Scientist: The target is thioredoxin domain-containing protein, and the sequence may cover one domain of it.
Target sequence: MKFIKWALLFLALPFAAASQEDTSTLTKIGDQVPQFTFELEKGKTVNIADYKGKLILINLFATWCPPCNTELPLVQKQIWEKHQSNSNFAFFVFGREEGWEKLDPFKIQKGFTFPILPDLNRGIFSKFATQSIPRNIIVDESGKIIYQSIGFMAEEFAAMVKLIDTHLEKSQKAK
Starting nanobody, numbered sequentially like the target: DVQLQASGGGSVQAGGSLRLSCVASQNILRFYALGWYRQVPGSQRERVALIYSGSISYAGSVEGRFTISRDNAKNSIYLQMNNLKPEDSAVYYCRAEDFFEYWGQGTQVTVSS

Predicted starting complex, target first:
């Protein structure tokens, strides 16, 4: 009497399209955020290290970028308006290759209230990436990168919003 | 793959004019931004002119003197440079950007005083 135990071996079919590896991102999850200075206001230079102890969201964009322009109204409503008064949160939007003369009118025209700051020489962008925008980088209170994204995808954006909300809620409870 | 072929550089006296051309190997309607950049050795590339979403932007140093344009049928963008100054001397690059950045090879512009 033959009892054959059939274990269904699901051989995972290789995906016909290999996922494209990102070669444009220079930073890794778990790294310390690159050090840099920036103008917080015209004539006022600060260092990103001055914000250690806070959850930091860094957005890299350009005013002409269509997916950036889709994303930023959502950032205004779902992130900034919710957390702008939280002393444990800092947010900076850097305009790749753009200065105050382009960024200030853009901010006013769009009605954004978060900081939109120059990266005129790409000095900030080039520490994180070689190309492609928008980008979001989240840095924890110890200065460690805990999240990075490239481009705009609605599902990924929603997950990022939840990550920020959950992190800031935990930070309040741990006080 | 996207290729950009820039041409039209040369030498000219101050006050003169040049027209740069850039031909893309693909339909230029696919790109979010089309532009011209310039670079002097030892310096960063600077944006000179940009077309995006039906809008045009110029660097302040060239506004009123330079005109960017496009010809969709020829997959080309142009930079008309009038009233050239010695400080306009640089290697000029065309750039197209969608999710990726694509650069043409440079074309030298030399303006003598």
């Amino acid at each position: 009497m033959k009892f054959i135990k059939w274990a269904l071996l699901f051989l995972a079919l290789p995906f016909a399209a290999a996922s494209q590896e990102d070669t444009s991102t220079l930073t890794k999850i778990g790294d310390q955020v690159p050090q840099f200075t920036f103008e917080l206001e015209k004539g006022k230079t600060v260092n990103i290290a001055d914000y250690k102890g806070k959850l930091i969201l860094i957005n890299l964009f350009a005013t002409w970028c269509p997916p950036c322009n889709t994303e930023l109204p959502l950032v205004q409503k779902q992130i900034w308006e919710k957390h702008q008064s939280n002393s444990n949160f800092a947010f900076f939007v850097f305009g790749r290759e753009e200065g105050w003369e382009k960024l200030d009118p853009f901010k006013i025209q769009k009605g954004f209230t978060f900081p939109i700051l120059p990266d005129l020489n790409r000095g900030i962008f080039s520490k994180f990436a070689t190309q492609s925008i928008p980008r979001n980088i989240i840095v924890d209170e110890s200065g460690k990168i805990i999240y990075q994204s490239i481009g705009f995808m609605a599902e990924e954006f929603a997950a990022m919003v939840k990550l920020i909300d959950t992190h800031l809620e935990k930070s309040q409870k741990a006080k | 793959d996207v290729q950009l072929q820039a041409s039209g550089g040369g030498s000219v006296q101050a006050g003169g004019s040049l027209r740069l051309s850039c031909v893309a190997s693909q339909n230029i309607l696919r790109f979010y931004a089309l532009g011209w950049y310039r670079q002097v050795p030892g310096s960063q590339r600077e944006r000179v002119a940009l077309i995006y979403s039906g809008s045009i932007s110029y660097a302040g140093s060239v506004e009123g003197r330079f005109t960017i344009s496009r010809d969709n049928a020829k997959n080309s963008i142009y930079l008309q440079m009038n009233n050239l100054k010695p400080e306009d001397s640089a290697v000029y690059y065309c750039r197209a950007e969608d999710f990726f950045e694509y650069w043409g090879q440079g074309t030298q512009v030399t303006v003598s005083s």
All structures and binding changes discussed here are a model's computed predictions; none of them has been observed in an experiment.
To begin in CDR3: is phenylalanine 99 to asparagine a favourable change for binding the target?

Colleague: No, unfavourable; predicted binding is far worse, and the starting design stays the running best. There, the binder's Phe99 makes a backbone hydrogen bond to target Ser132, and its ring rests against Ser132 and Ile150. With Asn99 the model can't settle on a reliable placement, so there are no new contacts to compare. A likely reason is that a polar amide suits the neighbourhood of Ile150 less well than a greasy side chain.

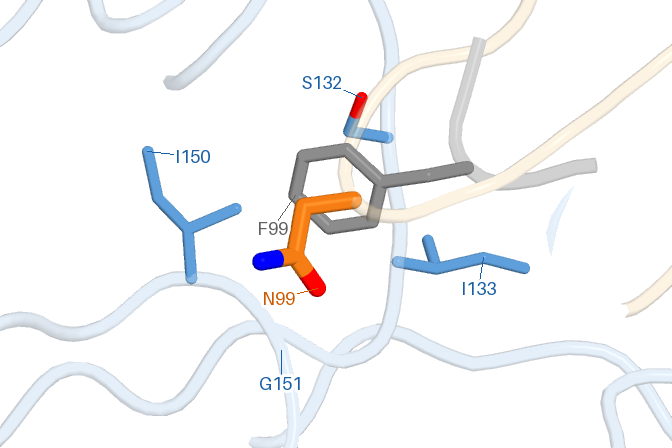
Phenylalanine 99 to asparagine, with the old side chain in gray, the new one in orange and target residues Ser132, Ile133, Ile150 and Gly151 in blue. These views use one predicted model apiece and draw its polar contacts as dashes; the text goes by what most predictions agree on, which may be fewer bonds.

Scientist: True or false: glutamate 101 to aspartate, also in CDR3, strengthens binding to the target.

Colleague: False; binding is predicted to get much weaker, and the running best is unchanged. Glu101 forms salt bridges with target Arg96 and Arg122, lies against Gln131, and hydrogen-bonds to Gln131 through its own backbone. The variant has no trustworthy modelled pose. Aspartate keeps the negative charge but is one carbon shorter, so reach probably matters here.

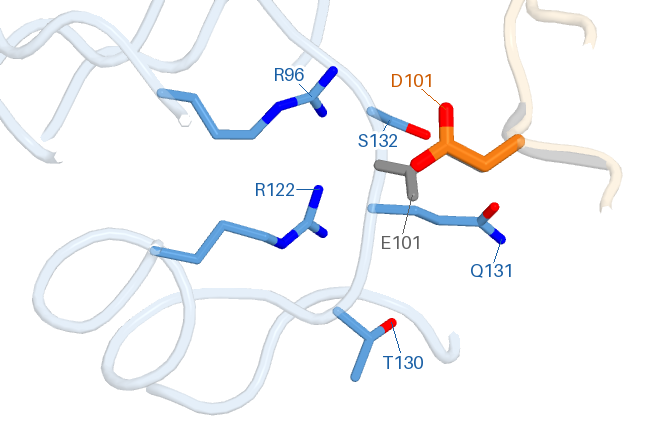
Glutamate 101 to aspartate, laid onto the earlier design's pose, near target residues Arg96, Arg122, Gln131 and Ser132.

Scientist: Now three replacements at once: tyrosine 32 to histidine in CDR1, with glutamate 97 to valine and phenylalanine 99 to leucine in CDR3. Is the binding to the target going down?

Colleague: Yes, it goes down, by a large predicted margin, so none of the three is kept. Tyr32 sits on target Trp64, Pro66 and Pro67. Binder Glu97 touches Trp64 and forms a salt bridge with target Arg96, while Phe99 has the Ser132 and Ile150 contacts already described. The model finds no dependable arrangement for the variant. Losing the charge that pairs with Arg96 may contribute, but the three replacements came together and the blame can't be divided.

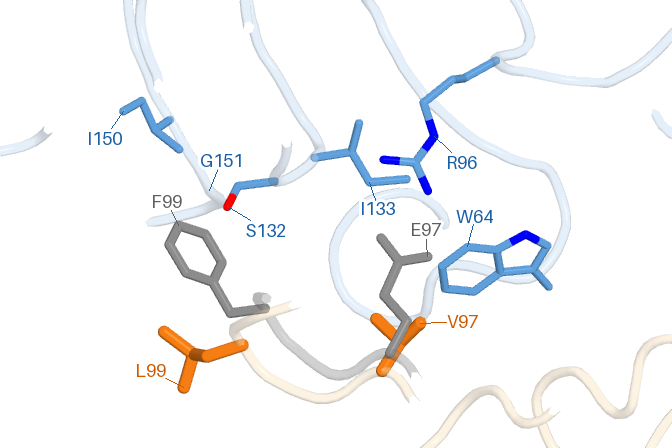
Phenylalanine 99 to leucine and glutamate 97 to valine, laid onto the earlier design's pose, near target residues Trp64, Arg96, Ser132 and Ile150.

Scientist: Take position 32 alone, then. Does the tyrosine 32 to valine variant gain or lose affinity for the target?

Colleague: It loses affinity, and the predicted drop is large; Tyr32 stays. Its ring covers Trp64, Pro66 and Pro67 on the target, whereas the valine variant can't be placed with confidence. Valine is greasy but small and has no aromatic ring, which probably leaves it a poor partner for a tryptophan and two prolines.

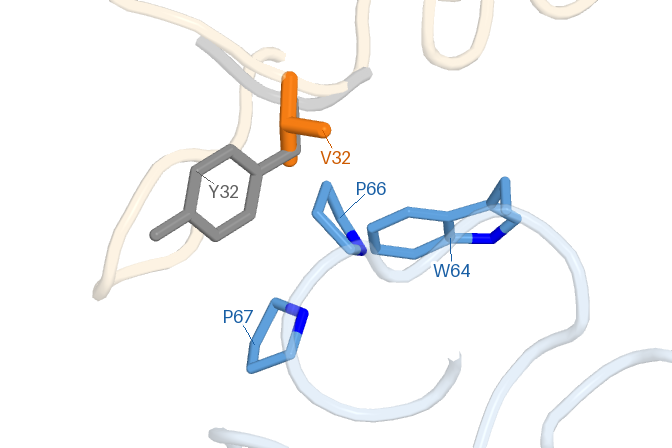
Tyrosine 32 to valine, laid onto the earlier design's pose, near target residues Trp64, Pro66 and Pro67.

Scientist: Assess another triple: leucine 29 to glutamine in CDR1, with aspartate 98 to asparagine and phenylalanine 99 to methionine in CDR3. Is it likely to gain or lose affinity?

Colleague: Likely to gain affinity. The prediction is plainly better, and all three replacements enter the running best. The contacts don't explain why. Positions 29 and 98 have no lasting contact with the target before or after. Met99 keeps the backbone hydrogen bond to Ser132 but loses the side-chain contacts with Ser132 and Ile150 that Phe99 had. Nothing here shows which replacement helps.

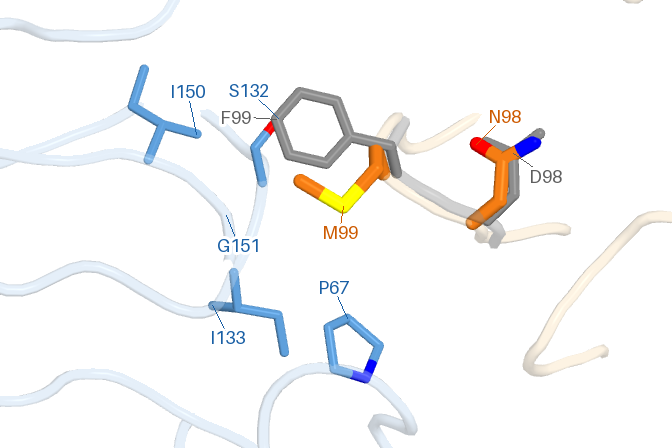
Phenylalanine 99 to methionine and aspartate 98 to asparagine, near target residues Pro67, Ser132, Ile133 and Ile150.

Scientist: With those three in place, is tyrosine 32 to arginine a favourable change?

Colleague: No, unfavourable; predicted binding falls sharply and Tyr32 remains. The aromatic contact with target Trp64, Pro66 and Pro67 is replaced by a variant the model can't position reliably. Arginine is long enough to reach, but it is charged and not aromatic, which probably suits this greasy patch badly.

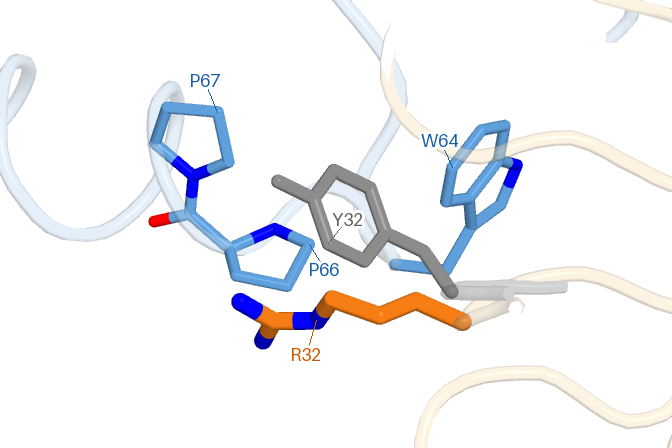
Tyrosine 32 to arginine, laid onto the earlier design's pose, near target residues Trp64, Pro66 and Pro67.

Scientist: True or false: arginine 95 to leucine, glutamate 97 to asparagine and glutamate 101 to glutamine, all in CDR3, together strengthen binding.

Colleague: False; binding is predicted to be far weaker, and the running best stands. Arg95 forms a salt bridge with target Glu97, although it also lies near the target's Arg96 and Arg122, which carry the same charge. Binder Glu97 pairs with Arg96, and Glu101 with Arg96 and Arg122. The variant yields no pose worth trusting. It removes three charged side chains at once, a plausible cause, though their shares can't be told apart.

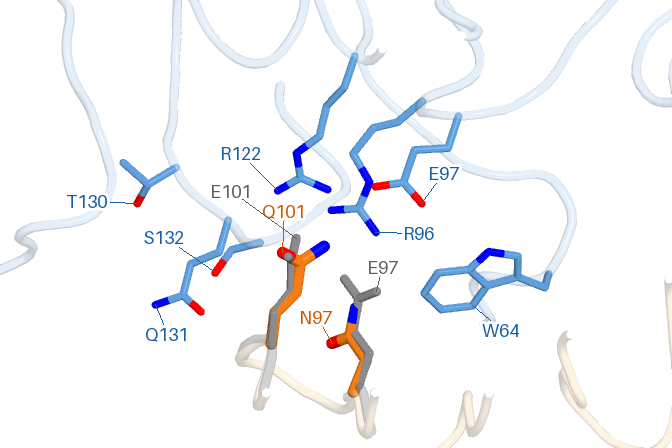
Glutamate 101 to glutamine and glutamate 97 to asparagine, laid onto the earlier design's pose, near target residues Arg96, Glu97, Arg122 and Gln131.

Scientist: Back to CDR1: after tyrosine 32 to tryptophan, is the binding going down?

Colleague: No, it goes up instead; the model predicts a plain improvement, and Trp32 joins the running best. It covers the same target residues as Tyr32 did: Trp64, Pro66 and Pro67. Elsewhere, the binder's Arg47 loses a salt bridge with target Glu98. The larger aromatic surface probably suits this patch well enough to outweigh that loss.

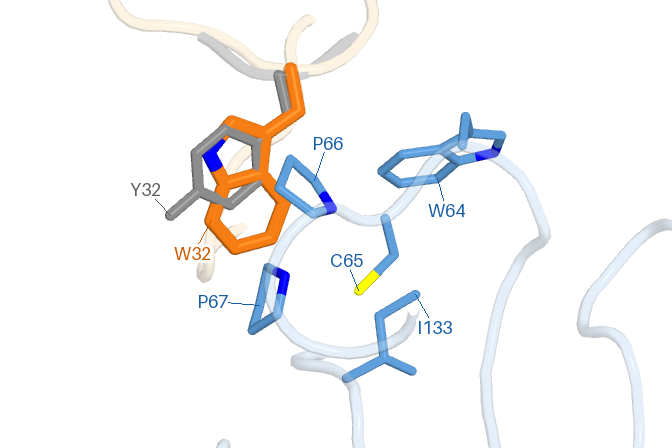
Tyrosine 32 to tryptophan, near target residues Trp64, Cys65, Pro66 and Pro67.

Scientist: Tell me whether arginine 95 to glycine gains or loses affinity.

Colleague: It loses affinity, a clear predicted decline though not among the largest, so Arg95 stays. Gly95 has no lasting contact with the target, and the salt bridge to target Glu97 is gone. The binder's Tyr37, a framework residue, also loses its hydrogen bond to that same Glu97. The lost charge pairing probably costs more than is gained by moving a positive charge away from Arg96 and Arg122.

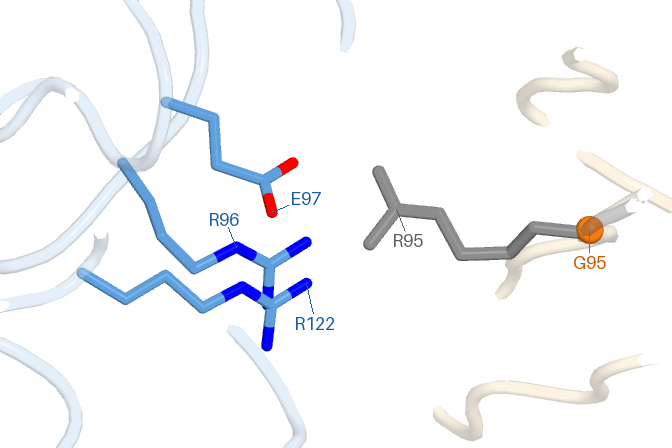
Arginine 95 to glycine, near target residues Arg96, Glu97 and Arg122.

Scientist: Assess glutamate 97 to glutamine in the binder's CDR3. Is affinity likely to go up or down?

Colleague: Likely neither; predicted affinity about holds, and the running best keeps Glu97. Gln97 still touches target Trp64 and exchanges the salt bridge with Arg96 for a hydrogen bond. Around it, Trp32 gains contact with Cys65 and Met99 gains a backbone-to-backbone hydrogen bond with Ser132. Against that, Tyr37 loses its hydrogen bond to target Glu97, and the binder's Glu101 now sits near that residue's matching negative charge. These gains and losses may roughly cancel.

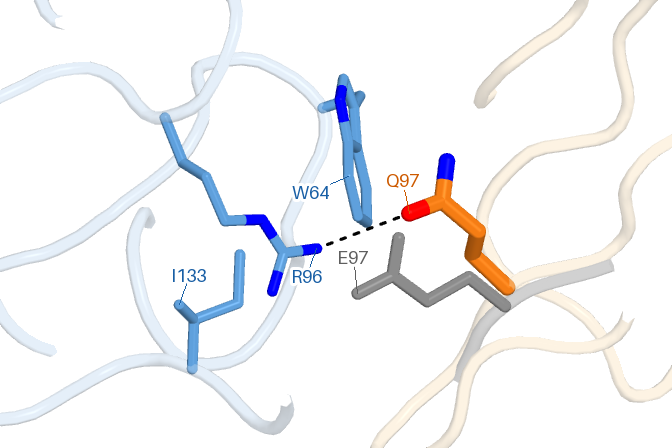
Glutamate 97 to glutamine, near target residues Trp64, Arg96 and Ile133.

Scientist: Is this set favourable: tyrosine 52 to arginine and serine 57 to arginine in CDR2, with glutamate 97 to glycine in CDR3?

Colleague: No, unfavourable; the predicted loss is large and nothing is carried forward. Tyr52 lies against target Trp64, Ser57 hydrogen-bonds to target Lys102, and binder Glu97 has its Trp64 and Arg96 contacts. The model offers no credible pose for the variant. Placing a positive charge at 57, near Lys102, may be part of the trouble, but the variant doesn't isolate it.

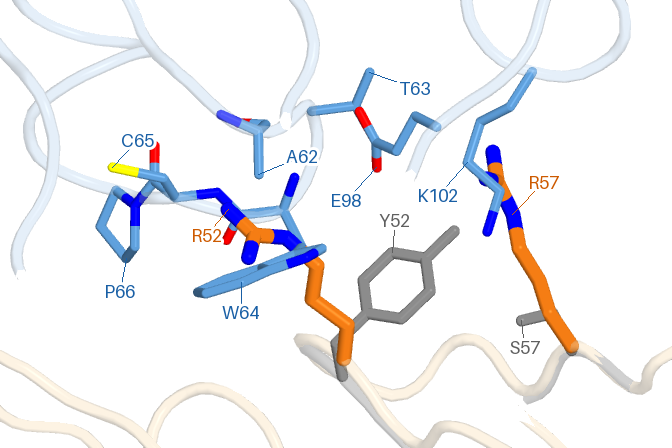
Tyrosine 52 to arginine and serine 57 to arginine, laid onto the earlier design's pose, near target residues Trp64, Glu98 and Lys102.

Scientist: True or false: tryptophan 32 to glycine, phenylalanine 100 to methionine and glutamate 101 to tryptophan strengthen binding as a group.

Colleague: False; binding is predicted to be far weaker, and the running best is untouched. Trp32 covers Trp64, Pro66 and Pro67, Phe100 lies against Gln131, and Glu101 holds Arg96, Arg122 and Gln131. No reliable pose comes out for the variant. Glycine gives up the whole aromatic side chain and tryptophan gives up a negative charge; either could hurt, and the group can't say which does.

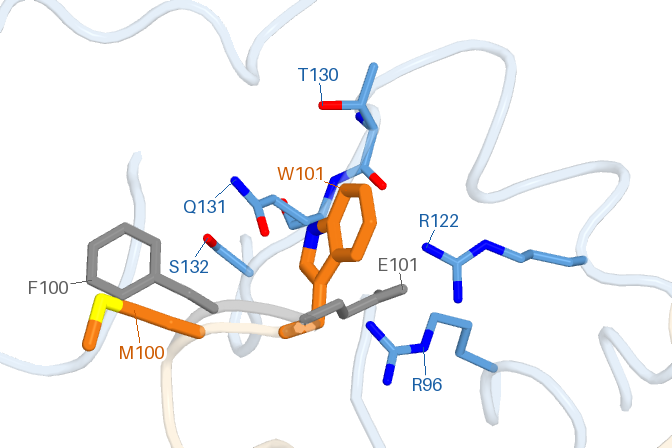
Glutamate 101 to tryptophan and phenylalanine 100 to methionine, laid onto the earlier design's pose, near target residues Arg96, Arg122, Gln131 and Ser132.

Scientist: And phenylalanine 100 to tyrosine by itself: does binding go down?

Colleague: No, it stays about level in the prediction, and the running best keeps Phe100. Tyr100 touches target Gln131 just as Phe100 does. The two differ by one hydroxyl group, which probably adds little here.

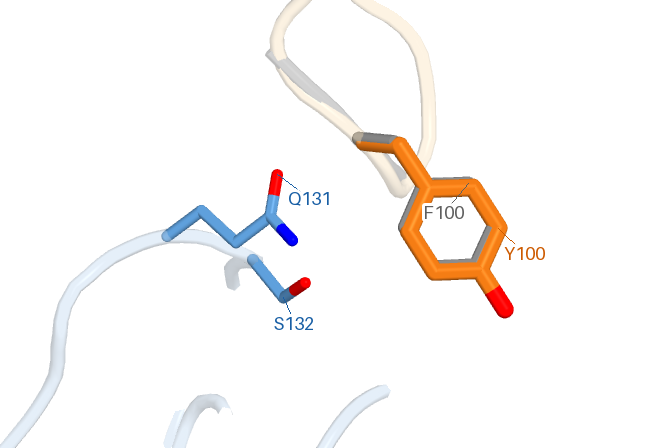
Phenylalanine 100 to tyrosine, near target residues Gln131 and Ser132.

Scientist: Does serine 57 to glutamate, in CDR2, gain or lose affinity?

Colleague: It gains affinity, with a plain predicted improvement, and Glu57 enters the running best. Ser57 has a hydrogen bond to target Lys102; Glu57 lies against that lysine and forms a salt bridge with it. Opposite charges meeting here are the likely reason.

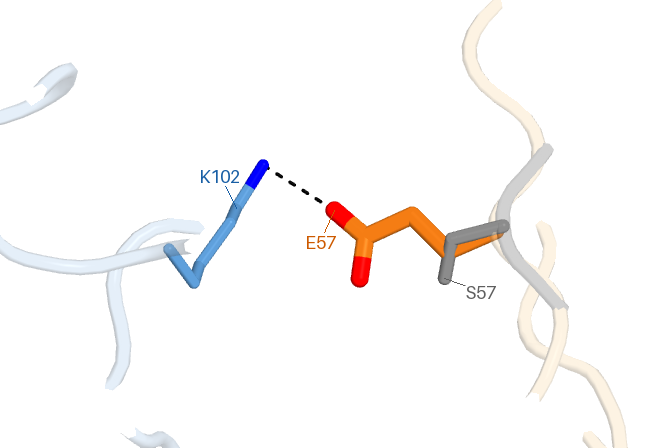
Serine 57 to glutamate, near target residue Lys102.

Scientist: Assess glutamate 57 to tryptophan at that same position. Gain or loss?

Colleague: Likely to lose affinity, and by a large predicted margin, so Glu57 stays. Trp57 has only marginal contact with Lys102, and the salt bridge is gone. Tryptophan brings bulk but no negative charge to pair with the lysine, which probably explains much of the drop.

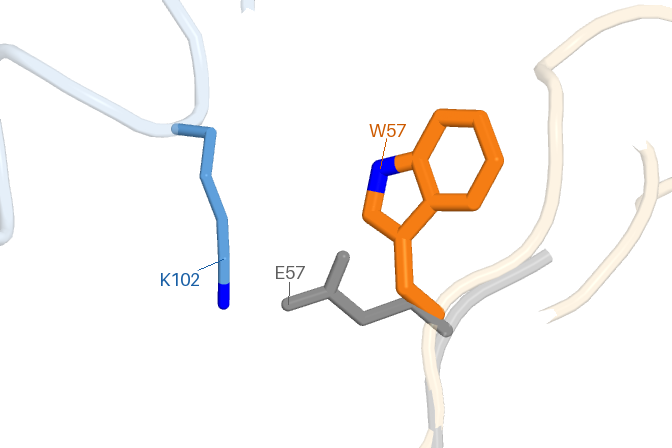
Glutamate 57 to tryptophan, near target residue Lys102.

Scientist: Is leucine 50 to tyrosine, also in CDR2, a favourable change?

Colleague: No, unfavourable; predicted binding is plainly worse, and Leu50 is kept. Tyr50 still rests against target Trp64, as Leu50 does, but the binder's Arg47 loses its side-chain hydrogen bond to the backbone of target Glu97. The bulkier side chain may disturb its surroundings.

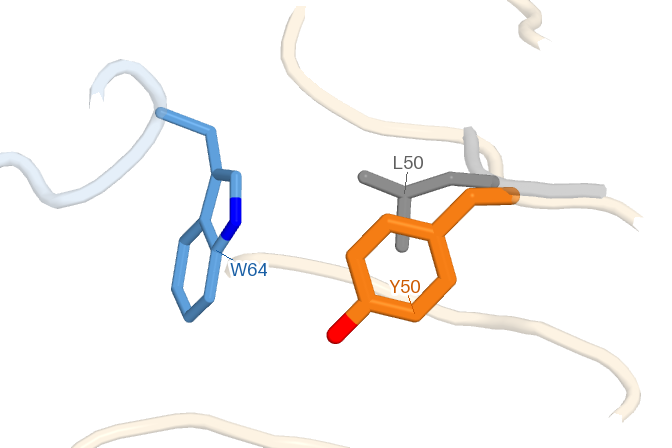
Leucine 50 to tyrosine, near target residue Trp64.

Scientist: Which design is the overall best, then?

Colleague: The one carrying glutamine 29, tryptophan 32, asparagine 98, methionine 99 and glutamate 57. It is predicted to bind far better than the start, with a confidently modelled interface.
Final design: DVQLQASGGGSVQAGGSLRLSCVASQNIQRFWALGWYRQVPGSQRERVALIYSGSIEYAGSVEGRFTISRDNAKNSIYLQMNNLKPEDSAVYYCRAENMFEYWGQGTQVTVSS

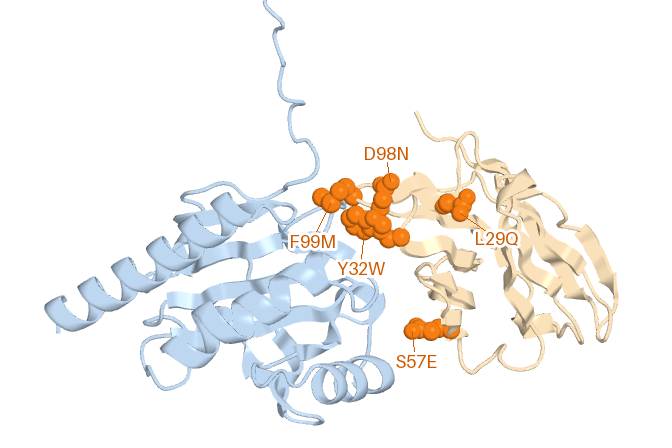
The whole final complex, with the target in pale blue, the binder in pale orange and the side chains that differ from the start as orange spheres.

Scientist: What does this target want from a binder?

Colleague: The predictions favor a large aromatic at position 32, over Trp64, Pro66 and Pro67: tryptophan ahead of tyrosine, with valine and arginine both poor. Beside it, Leu50 is preferred to tyrosine.

They also favor matching charges. Position 57 wants a negative side chain for Lys102; serine is tolerated, tryptophan is not. Glu101 should stay full length for Arg96 and Arg122, since even aspartate fails in the model. Arg95 is worth keeping for target Glu97. At binder position 97, glutamate and glutamine do about equally well opposite Arg96; valine, asparagine and glycine appear only in failing groups, so their own effects are unknown.

Position 100 accepts phenylalanine or tyrosine against Gln131. At 99, avoid asparagine; methionine works alongside the changes at 29 and 98, but its own share of that gain is unresolved. Tyr52 is best left alone, with the caution that arginine there was only modelled together with other replacements.